Nanobody design against a Gimesia DUF1573 domain-containing protein

The target is a DUF1573 domain-containing protein from Gimesia, possibly a single domain of it: MVTSLDDADSETPHGGILTQILVSNHSSSLVRVVGFSARCSCIERLFDLPRVLAPGDEVALEVKIYLPLPEGGAPAIVFVEEGQTVWKRKVYFIQ

The starting nanobody, numbered sequentially rather than by an antibody scheme: QVQLQESGGGLVQAGGSLRLSCAASGNTRRLDFMGWYRQAPGKEREFVAAIDSDGDIAYADSVKGRFTISRDNAKNTVYLQMNSLKPEDTAVYYCASLQQGYWGQGTQVTVSS

Backbone model:
């Protein structure tokens, strides 16, 4: 099972940056995004879990980012379930 | 070649607390990503919480704020502190090595109203 994640670069005029994490299901089986973890309060989750992805699906997980970010960026982790296995994928938000 | 053994389940009244433990044995060198699932009768298995070796943590929305996952790497043990328990938390709780797919046999948690 493979899941790819990248930063987005959207900004909002109200002091937070609206952006998204793209999660793509490149496997042949159904996967579910079951968890999301961020240590920094600078990252606000704007999506509900769980999210189900059929093979070939892609979902945008919306977040809001409040600057300034910690030195070296702010990590977030997306937890993805396939069958009886859960994978983690780290995403960094960098200024 | 990892064995996971849960303990700490039992019967508790609503509003009460329990602490589950999961001791790992065998070839534990590659255990990075550990967590808890639960399954109530007639329902699908539900993700509860996970913790990796760096200490990054995720919770299911239904338990966030009430449950705390932690780990003691020296003891190869993962814990789930469950506070403010509700009858809907009643389930068999399974410890898992999430990336490798090792599972314990489960421990029953029953929350009476």
């Amino acid at each position: 099972m493979v899941t790819s994640l990248d930063d987005a670069d959207s900004e909002t005029p109200h002091g937070g940056i609206l952006t998204q994490i793209l999660v793509s299901n490149h496997s042949s089986s159904l996967v579910r995004v079951v968890g999301f973890s961020a240590r920094c309060s600078c990252i606000e989750r704007l999506f509900d879990l769980p999210r189900v992805l059929a093979p070939g699906d892609e979902v945008a997980l919306e977040v809001k980012i409040y600057l300034p970010l910690p030195e070296g960026g702010a990590p977030a982790i997306v937890f993805v379930e396939e069958g009886q296995t859960v994978w983690k994928r780290k995403v960094y938000f960098i200024q | 070649q990892v064995q996971l053994q849960e303990s700490g389940g039992g019967l508790v009244q609503a509003g009460g607390s329990l602490r589950l433990s999961c001791a790992a044995s065998g070839n534990t060198r590659r255990l990075d990503f550990m967590g808890w699932y639960r399954q109530a009768p007639g329902k699908e298995r539900e993700f509860v919480a996970a913790i990796d070796s760096d200490g990054d943590i995720a919770y299911a929305d239904s338990v966030k704020g009430r449950f705390t996952i932690s780990r003691d790497n020296a003891k190869n043990t993962v814990y789930l502190q469950m506070n403010s328990l509700k009858p809907e938390d009643t389930a068999v709780y399974y410890c898992a090595s999430l990336q490798q797919g090792y599972w314990g046999q489960g421990t029953q948690v029953t929350v009476s109203s």

All structures and outcomes here come from computational prediction, and none is a laboratory measurement.

The first candidate carries L31F in the binder's CDR1 and gives a large predicted gain over the starting design. Neither the leucine nor the phenylalanine keeps a steady contact with the target, so the contacts do not explain the result. The larger ring may help shape the loop, though that is only an inference. This candidate becomes the template, the design on which further mutations are made and against which they are judged.

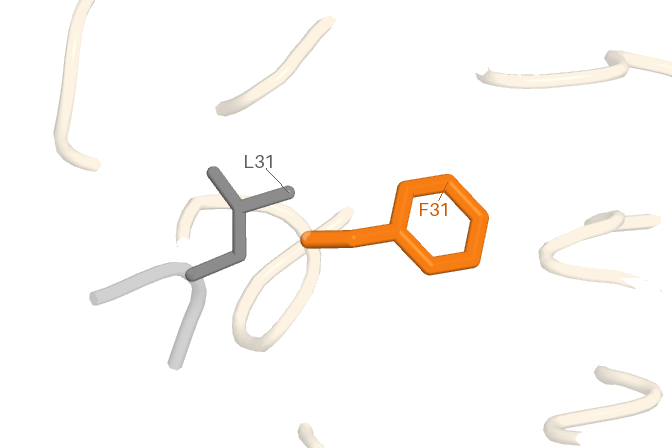
L31F, with no target residue near enough to draw, in the close-up colours of gray for the old side chain, orange for the new and blue for the target. Throughout, dashed lines are the polar contacts of just the one model drawn; the text follows the consensus of the predictions, so the two can differ.

G101T, in CDR3, is a predicted loss. Gly101 only grazes the target's Gln84 and Thr85, whereas threonine rests against both. Meanwhile the binder's framework residue Trp103 loses its hydrogen bond to the backbone of target Gln84. The added side chain may disturb the fit at this spot, and the template keeps glycine.

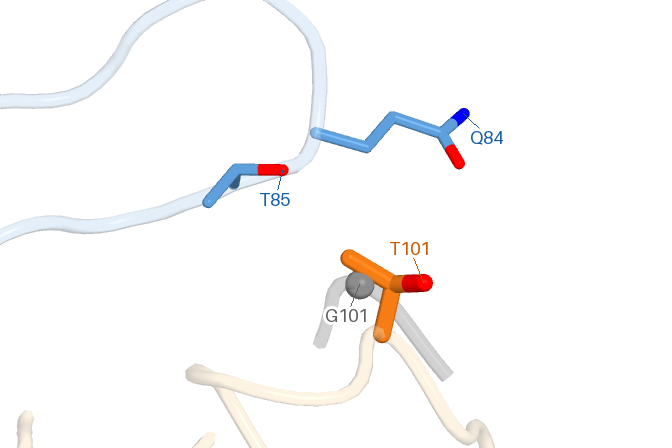
G101T beside target Gln84 and Thr85.

With L98V, also in CDR3, the candidate shows a large predicted loss. The binder's Leu98 lies against target Val86, and the two share a backbone-to-backbone hydrogen bond. The valine version yields no reliable model of the complex, so there is no telling which contacts survive. Leu98 stays.

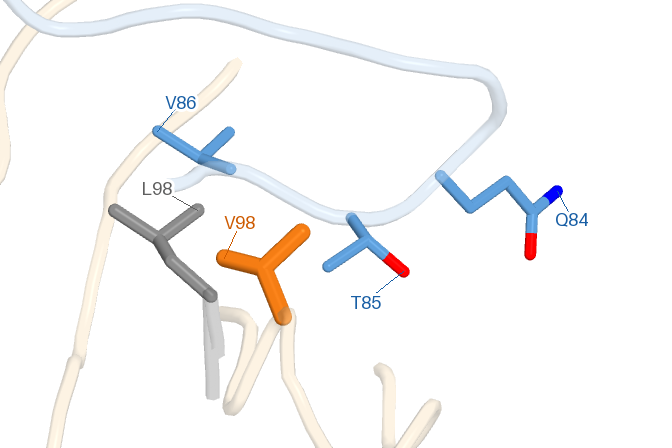
L98V with target Gln84, Thr85 and Val86.

The CDR3 mutation G101S brings a predicted loss. Where glycine hardly meets the target, serine touches its Gln84 and hydrogen-bonds to that residue's backbone. The binder's Trp103 loses its own bond to the same backbone, so the new bond looks like a poor exchange. Serine is small and lacks threonine's branching, which suggests that even a modest side chain is unwelcome here.

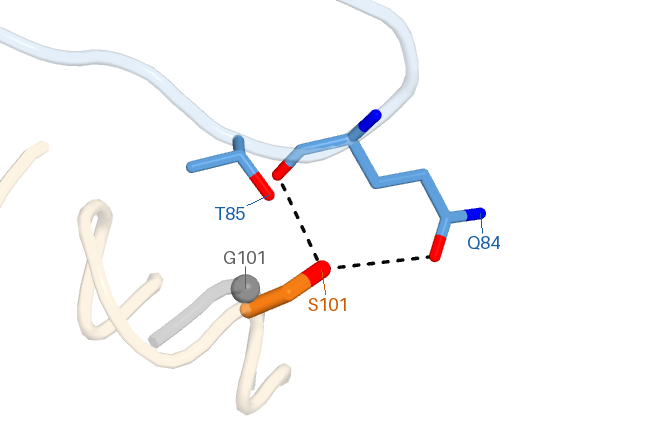
G101S next to target Gln84 and Thr85.

D54F, in CDR2, comes out as a predicted loss. The binder's residue 54 hydrogen-bonds to target Arg39 through its backbone, and does so with either side chain. Phenylalanine adds no contact and removes a negative charge near the target's Arg39 and Lys88, which plausibly suits this basic patch less well. The bond from binder Trp103 to target Gln84 also disappears, although it lies in another part of the interface. Asp54 is retained.

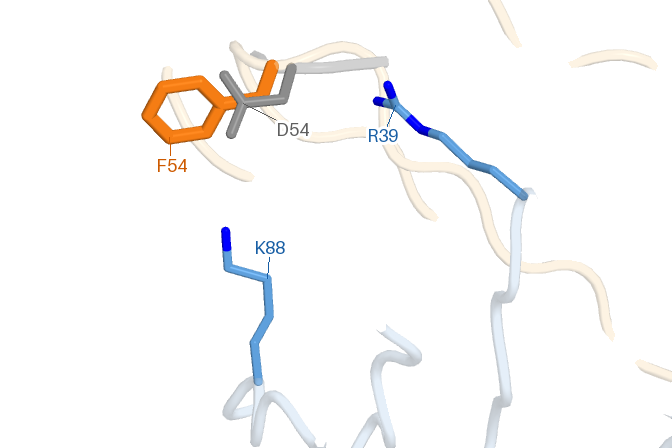
D54F near target Arg39 and Lys88.

For L98F in CDR3, the result is a predicted loss. Phenylalanine keeps both of leucine's interactions with target Val86, the backbone hydrogen bond and the nonpolar contact, but binder Trp103 again loses its bond to target Gln84. The loss is smaller than with valine. A bulky ring can apparently cover Val86, though perhaps less comfortably than leucine, which remains in the template.

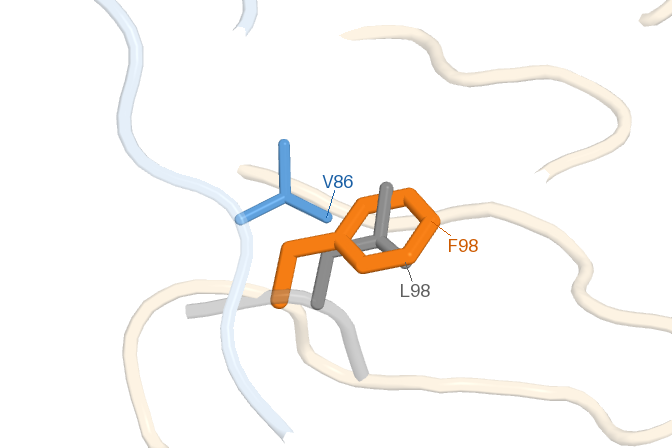
L98F against target Val86.

F33L, in CDR1, produces a predicted gain. The binder's Phe33 lies against the target's Phe79, Val86 and Lys88. Leucine keeps the hydrophobic contacts with Phe79 and Val86 and lets go of Lys88, while the neighbouring binder residue Asp32 recovers a salt bridge to that lysine, one it also makes in the starting design. A likely reading is that leucine covers the nonpolar patch and leaves more room for the charge pair. The template now carries L31F and F33L.

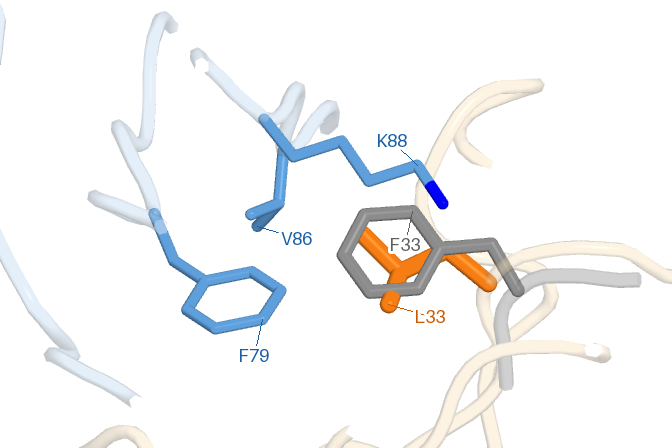
F33L among target Phe79, Val86 and Lys88.

Putting G101E into CDR3 leads to a predicted loss. Unlike glycine, glutamate sits firmly against target Gln84 and Thr85, and it hydrogen-bonds to Thr85. The binder's Leu33 also reaches target Lys88, and its Asp61 reaches target Leu49. Against that, binder Tyr37 comes away from target Val86, and the bond from binder Trp103 to target Gln84 breaks. The new contacts seem not to repay the disturbance, so Gly101 stays.

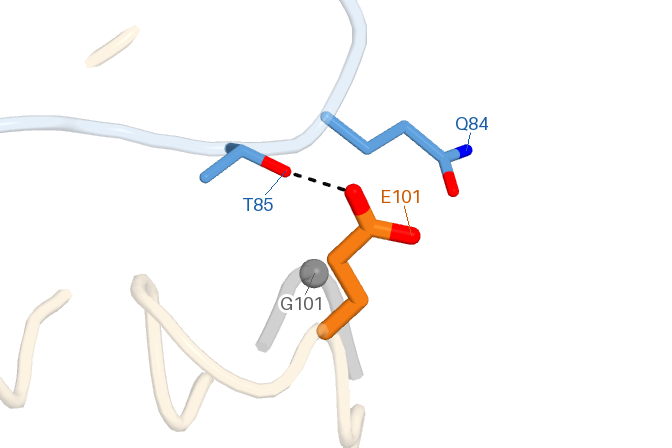
G101E alongside target Gln84 and Thr85.

L98V, made this time on the template containing Leu33, gives a large predicted loss. Here the complex can be interpreted, and valine retains both the backbone bond and the side-chain contact with target Val86. Binder Trp103 touches target Gln84 but no longer hydrogen-bonds to it. These modest changes do not account for so large a loss. Valine is shorter than leucine and branches closer to the backbone, so it may fill the space less well.

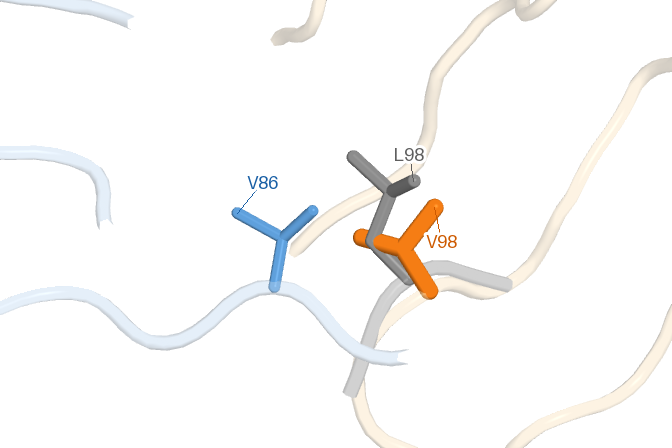
L98V facing target Val86.

The candidate with Q100E in CDR3 shows a predicted gain. Glutamine and glutamate both just brush target Thr85, and no other contact changes, so the contacts offer no explanation. The two side chains are nearly the same shape, which points tentatively to an effect of the added negative charge. Q100E joins L31F and F33L in the template.

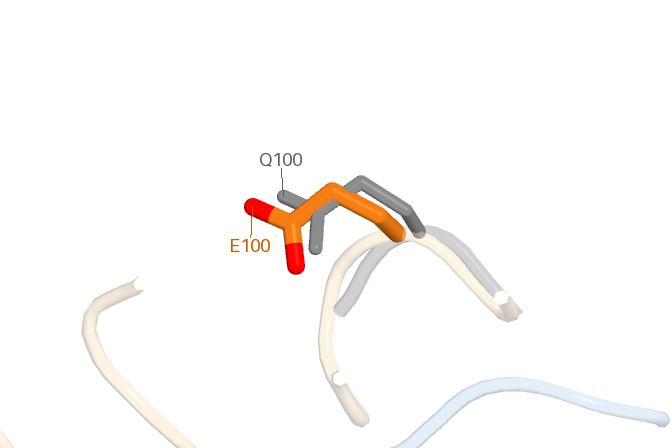
Q100E, with no target residue close enough to be shown.

D52E, in CDR2, results in a large predicted loss. The binder's Asp52 forms a salt bridge with target Lys88, and glutamate keeps it while also lying against the lysine. The surroundings rearrange, however: binder Asp54 and Asp56 now pair with Lys88, and Asp32 loses its bridge. Binder Ala50 meets target Phe79, and the bond from binder Trp103 to target Gln84 is lost. As the charge is unchanged, the extra length probably upsets the arrangement around the lysine. The template keeps Asp52.

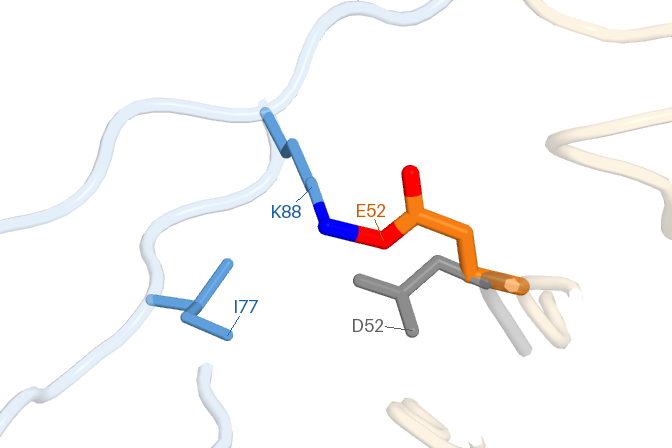
D52E with target Ile77 and Lys88.

A predicted loss follows from D32T in CDR1. The binder's Asp32 is salt-bridged to target Lys88, while neutral threonine finds no lasting contact. Elsewhere, binder Asp61 gains a hydrogen bond to the backbone of target Leu49, and binder Lys64 comes close to the similarly charged Arg45 of the target. The missing salt bridge is the most direct explanation, and Asp32 stays.

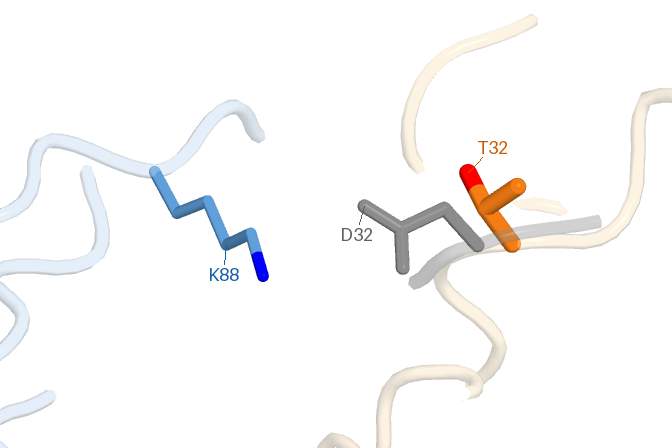
D32T near target Lys88.

L98N, in CDR3, is a large predicted loss. Asparagine still touches target Val86 but lacks leucine's backbone hydrogen bond to it, and binder Tyr37 loses both its hydrogen bond and its packing with target Glu81. Binder Leu33 and Trp103 pick up contacts with target Trp87 and Gln84 respectively, and binder Lys64 again nears target Arg45. Asparagine resembles leucine in shape but is polar. Taken with valine and phenylalanine, it suggests that this position needs both leucine's shape and its hydrophobicity.

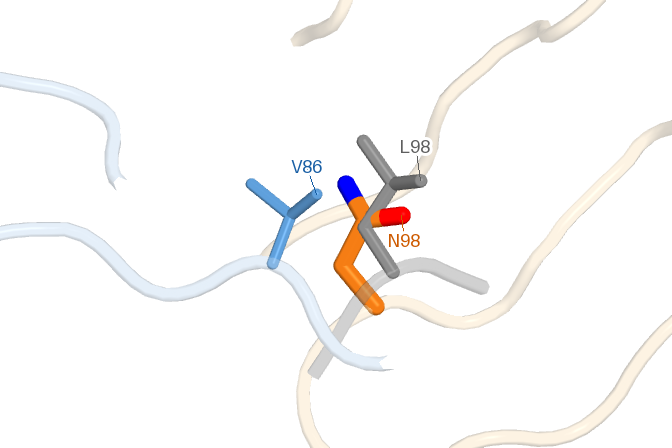
L98N beside target Val86.

With D32K in CDR1, the prediction is a large loss. The salt bridge to target Lys88 goes, and the new lysine makes no stable contact. Binder Ala50 gains contact with target Phe79, but binder Trp103 loses its bond to target Gln84 and binder Lys64 approaches target Arg45. This candidate fares worse than the threonine one, as would be expected if removing the negative charge has one cost and placing a positive charge near Lys88 adds another.

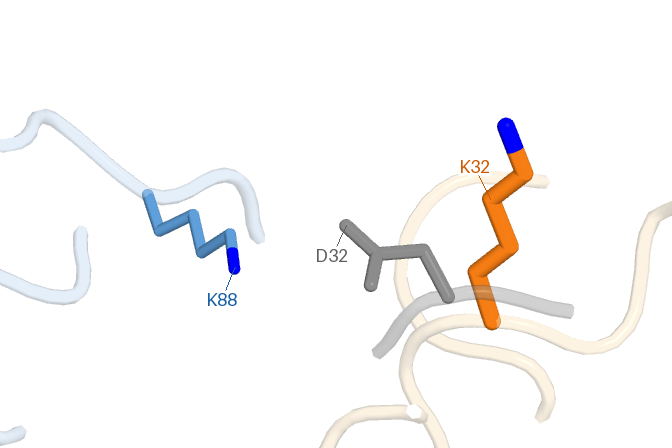
D32K near target Lys88.

The CDR1 mutation L33G gives a large predicted loss. In the current template Leu33 touches the target's Phe79, Val86 and Lys88, and glycine, having no side chain, holds none of them. Binder Tyr37 also stops packing against target Glu81. Binder Ala50 gains contact with target Phe79 and binder Asp61 bonds to the backbone of target Leu49, while binder Lys64 drifts toward target Arg45. None of this appears to make up for uncovering the hydrophobic patch, and Leu33 is kept.

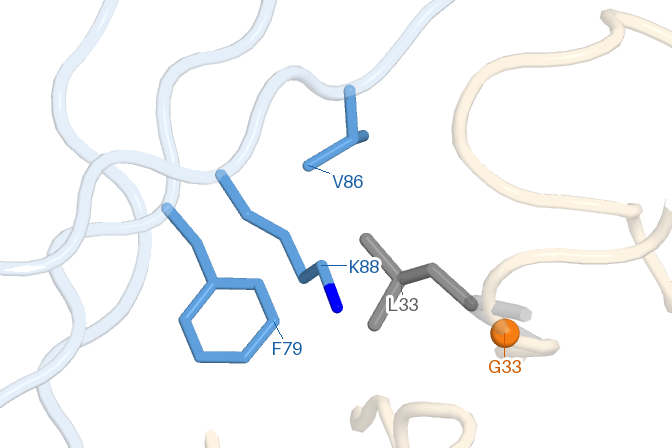
L33G with target Phe79, Val86 and Lys88.

L33Q, at the same CDR1 position, comes out as a large predicted loss. Glutamine makes only glancing contact with target Phe79, Val86 and Lys88, where leucine sits snugly. The binder's Arg45 and Ala50 gain contacts with target Gln84 and Phe79 respectively, without rescuing the candidate. Having a side chain of similar size is evidently not enough, probably because a polar amide is a poor partner for phenylalanine and valine.

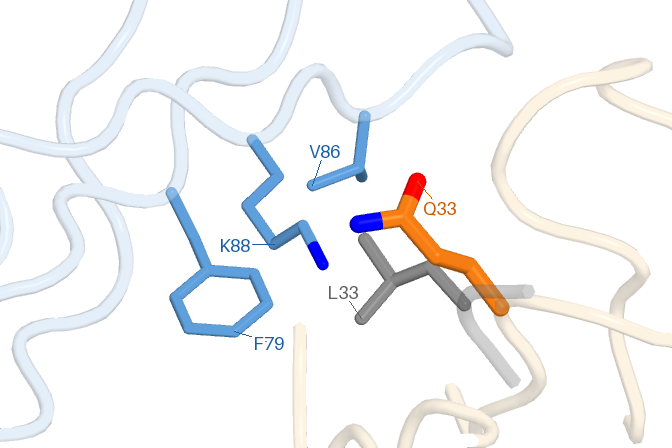
L33Q among target Phe79, Val86 and Lys88.

A58P, in CDR2, leaves the prediction essentially unchanged. Proline lies against target Gly35 and Phe79 just as alanine does. The adjacent binder residue Ile57 loses its backbone hydrogen bond to target Ser37, perhaps because the proline ring constrains the chain, but there is no clear net cost. With nothing gained, the template keeps Ala58.

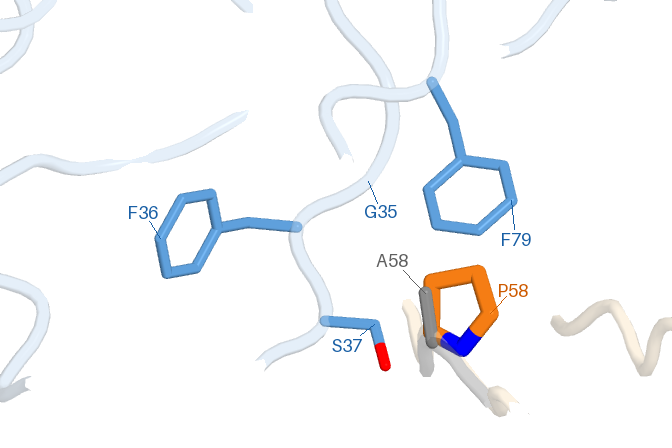
A58P with target Gly35, Phe36, Ser37 and Phe79.

G101N, in CDR3, registers a predicted loss. Asparagine replaces glycine's faint contact with a hydrogen bond to target Gln84, but binder Trp103 loses its bond to the Gln84 backbone, and binder Lys64 moves near target Arg45. Threonine, serine, glutamate and asparagine all add contacts at position 101, and all cost the Trp103 bond. That bond also vanishes with distant mutations, so it may be a sensitive sign of a shifted pose as much as a cause of the losses.

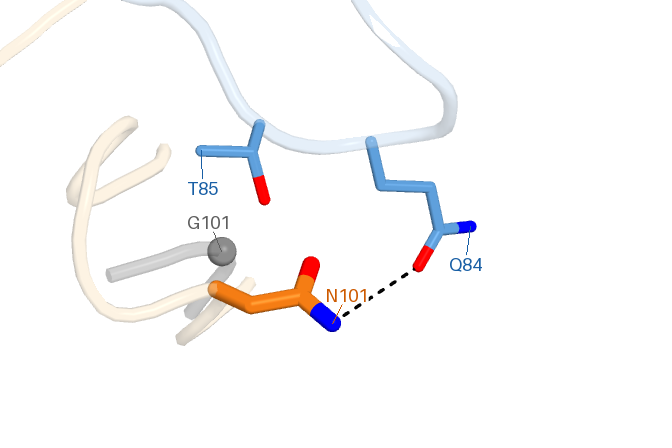
G101N next to target Gln84 and Thr85.

The best design overall carries L31F, F33L and Q100E. It shows a large predicted gain over the starting nanobody, and its interface is modelled with confidence.

Its sequence is: QVQLQESGGGLVQAGGSLRLSCAASGNTRRFDLMGWYRQAPGKEREFVAAIDSDGDIAYADSVKGRFTISRDNAKNTVYLQMNSLKPEDTAVYYCASLQEGYWGQGTQVTVSS

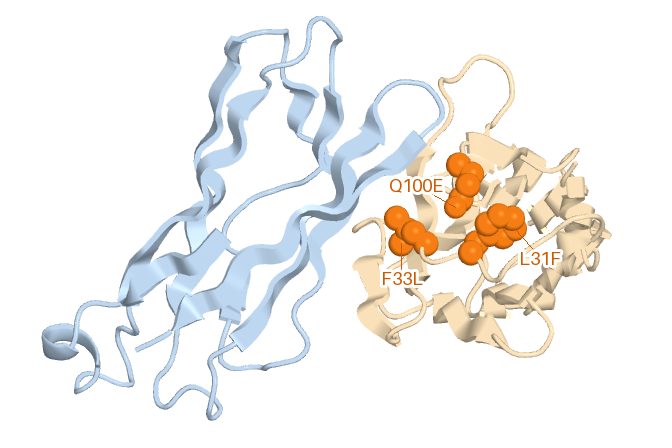
The final complex, with the target in pale blue, the binder in pale orange and the side chains that differ from the start as orange spheres.

The predictions favor a binder that covers the target's Phe79 and Val86 with medium-sized hydrophobic side chains. Leucine is the best residue tried at both binder positions 33 and 98, and Leu98 also bonds to Val86 through its backbone. Aromatic rings at these positions are somewhat less favorable, while polar replacements, glycine at 33 and valine at 98 bring large predicted losses. Alanine and proline do about equally well at binder position 58, against target Gly35 and Phe79.

Beside this patch, the target's basic residues are best met with aspartates. Binder Asp32 and Asp52 pair with target Lys88, and binder Asp54 and Asp56 engage target Arg39, the first through its backbone and the second by a salt bridge. The predictions argue against removing the charge at 32 or 54, and more strongly against reversing it at 32 or lengthening the side chain at 52.

Binder position 101 is best left as glycine, which in the models preserves the hydrogen bond from binder Trp103 to the backbone of target Gln84. Other framework contacts in the final model, none tested by mutation, join binder Tyr37 to target Glu81 and Val86, binder Phe47 to target Val34, binder Arg45 to target Gln84, and binder Asp61 to target Arg45. Phe31 and Glu100 in the binder are also favored, although neither owes its predicted gain to any evident contact with the target.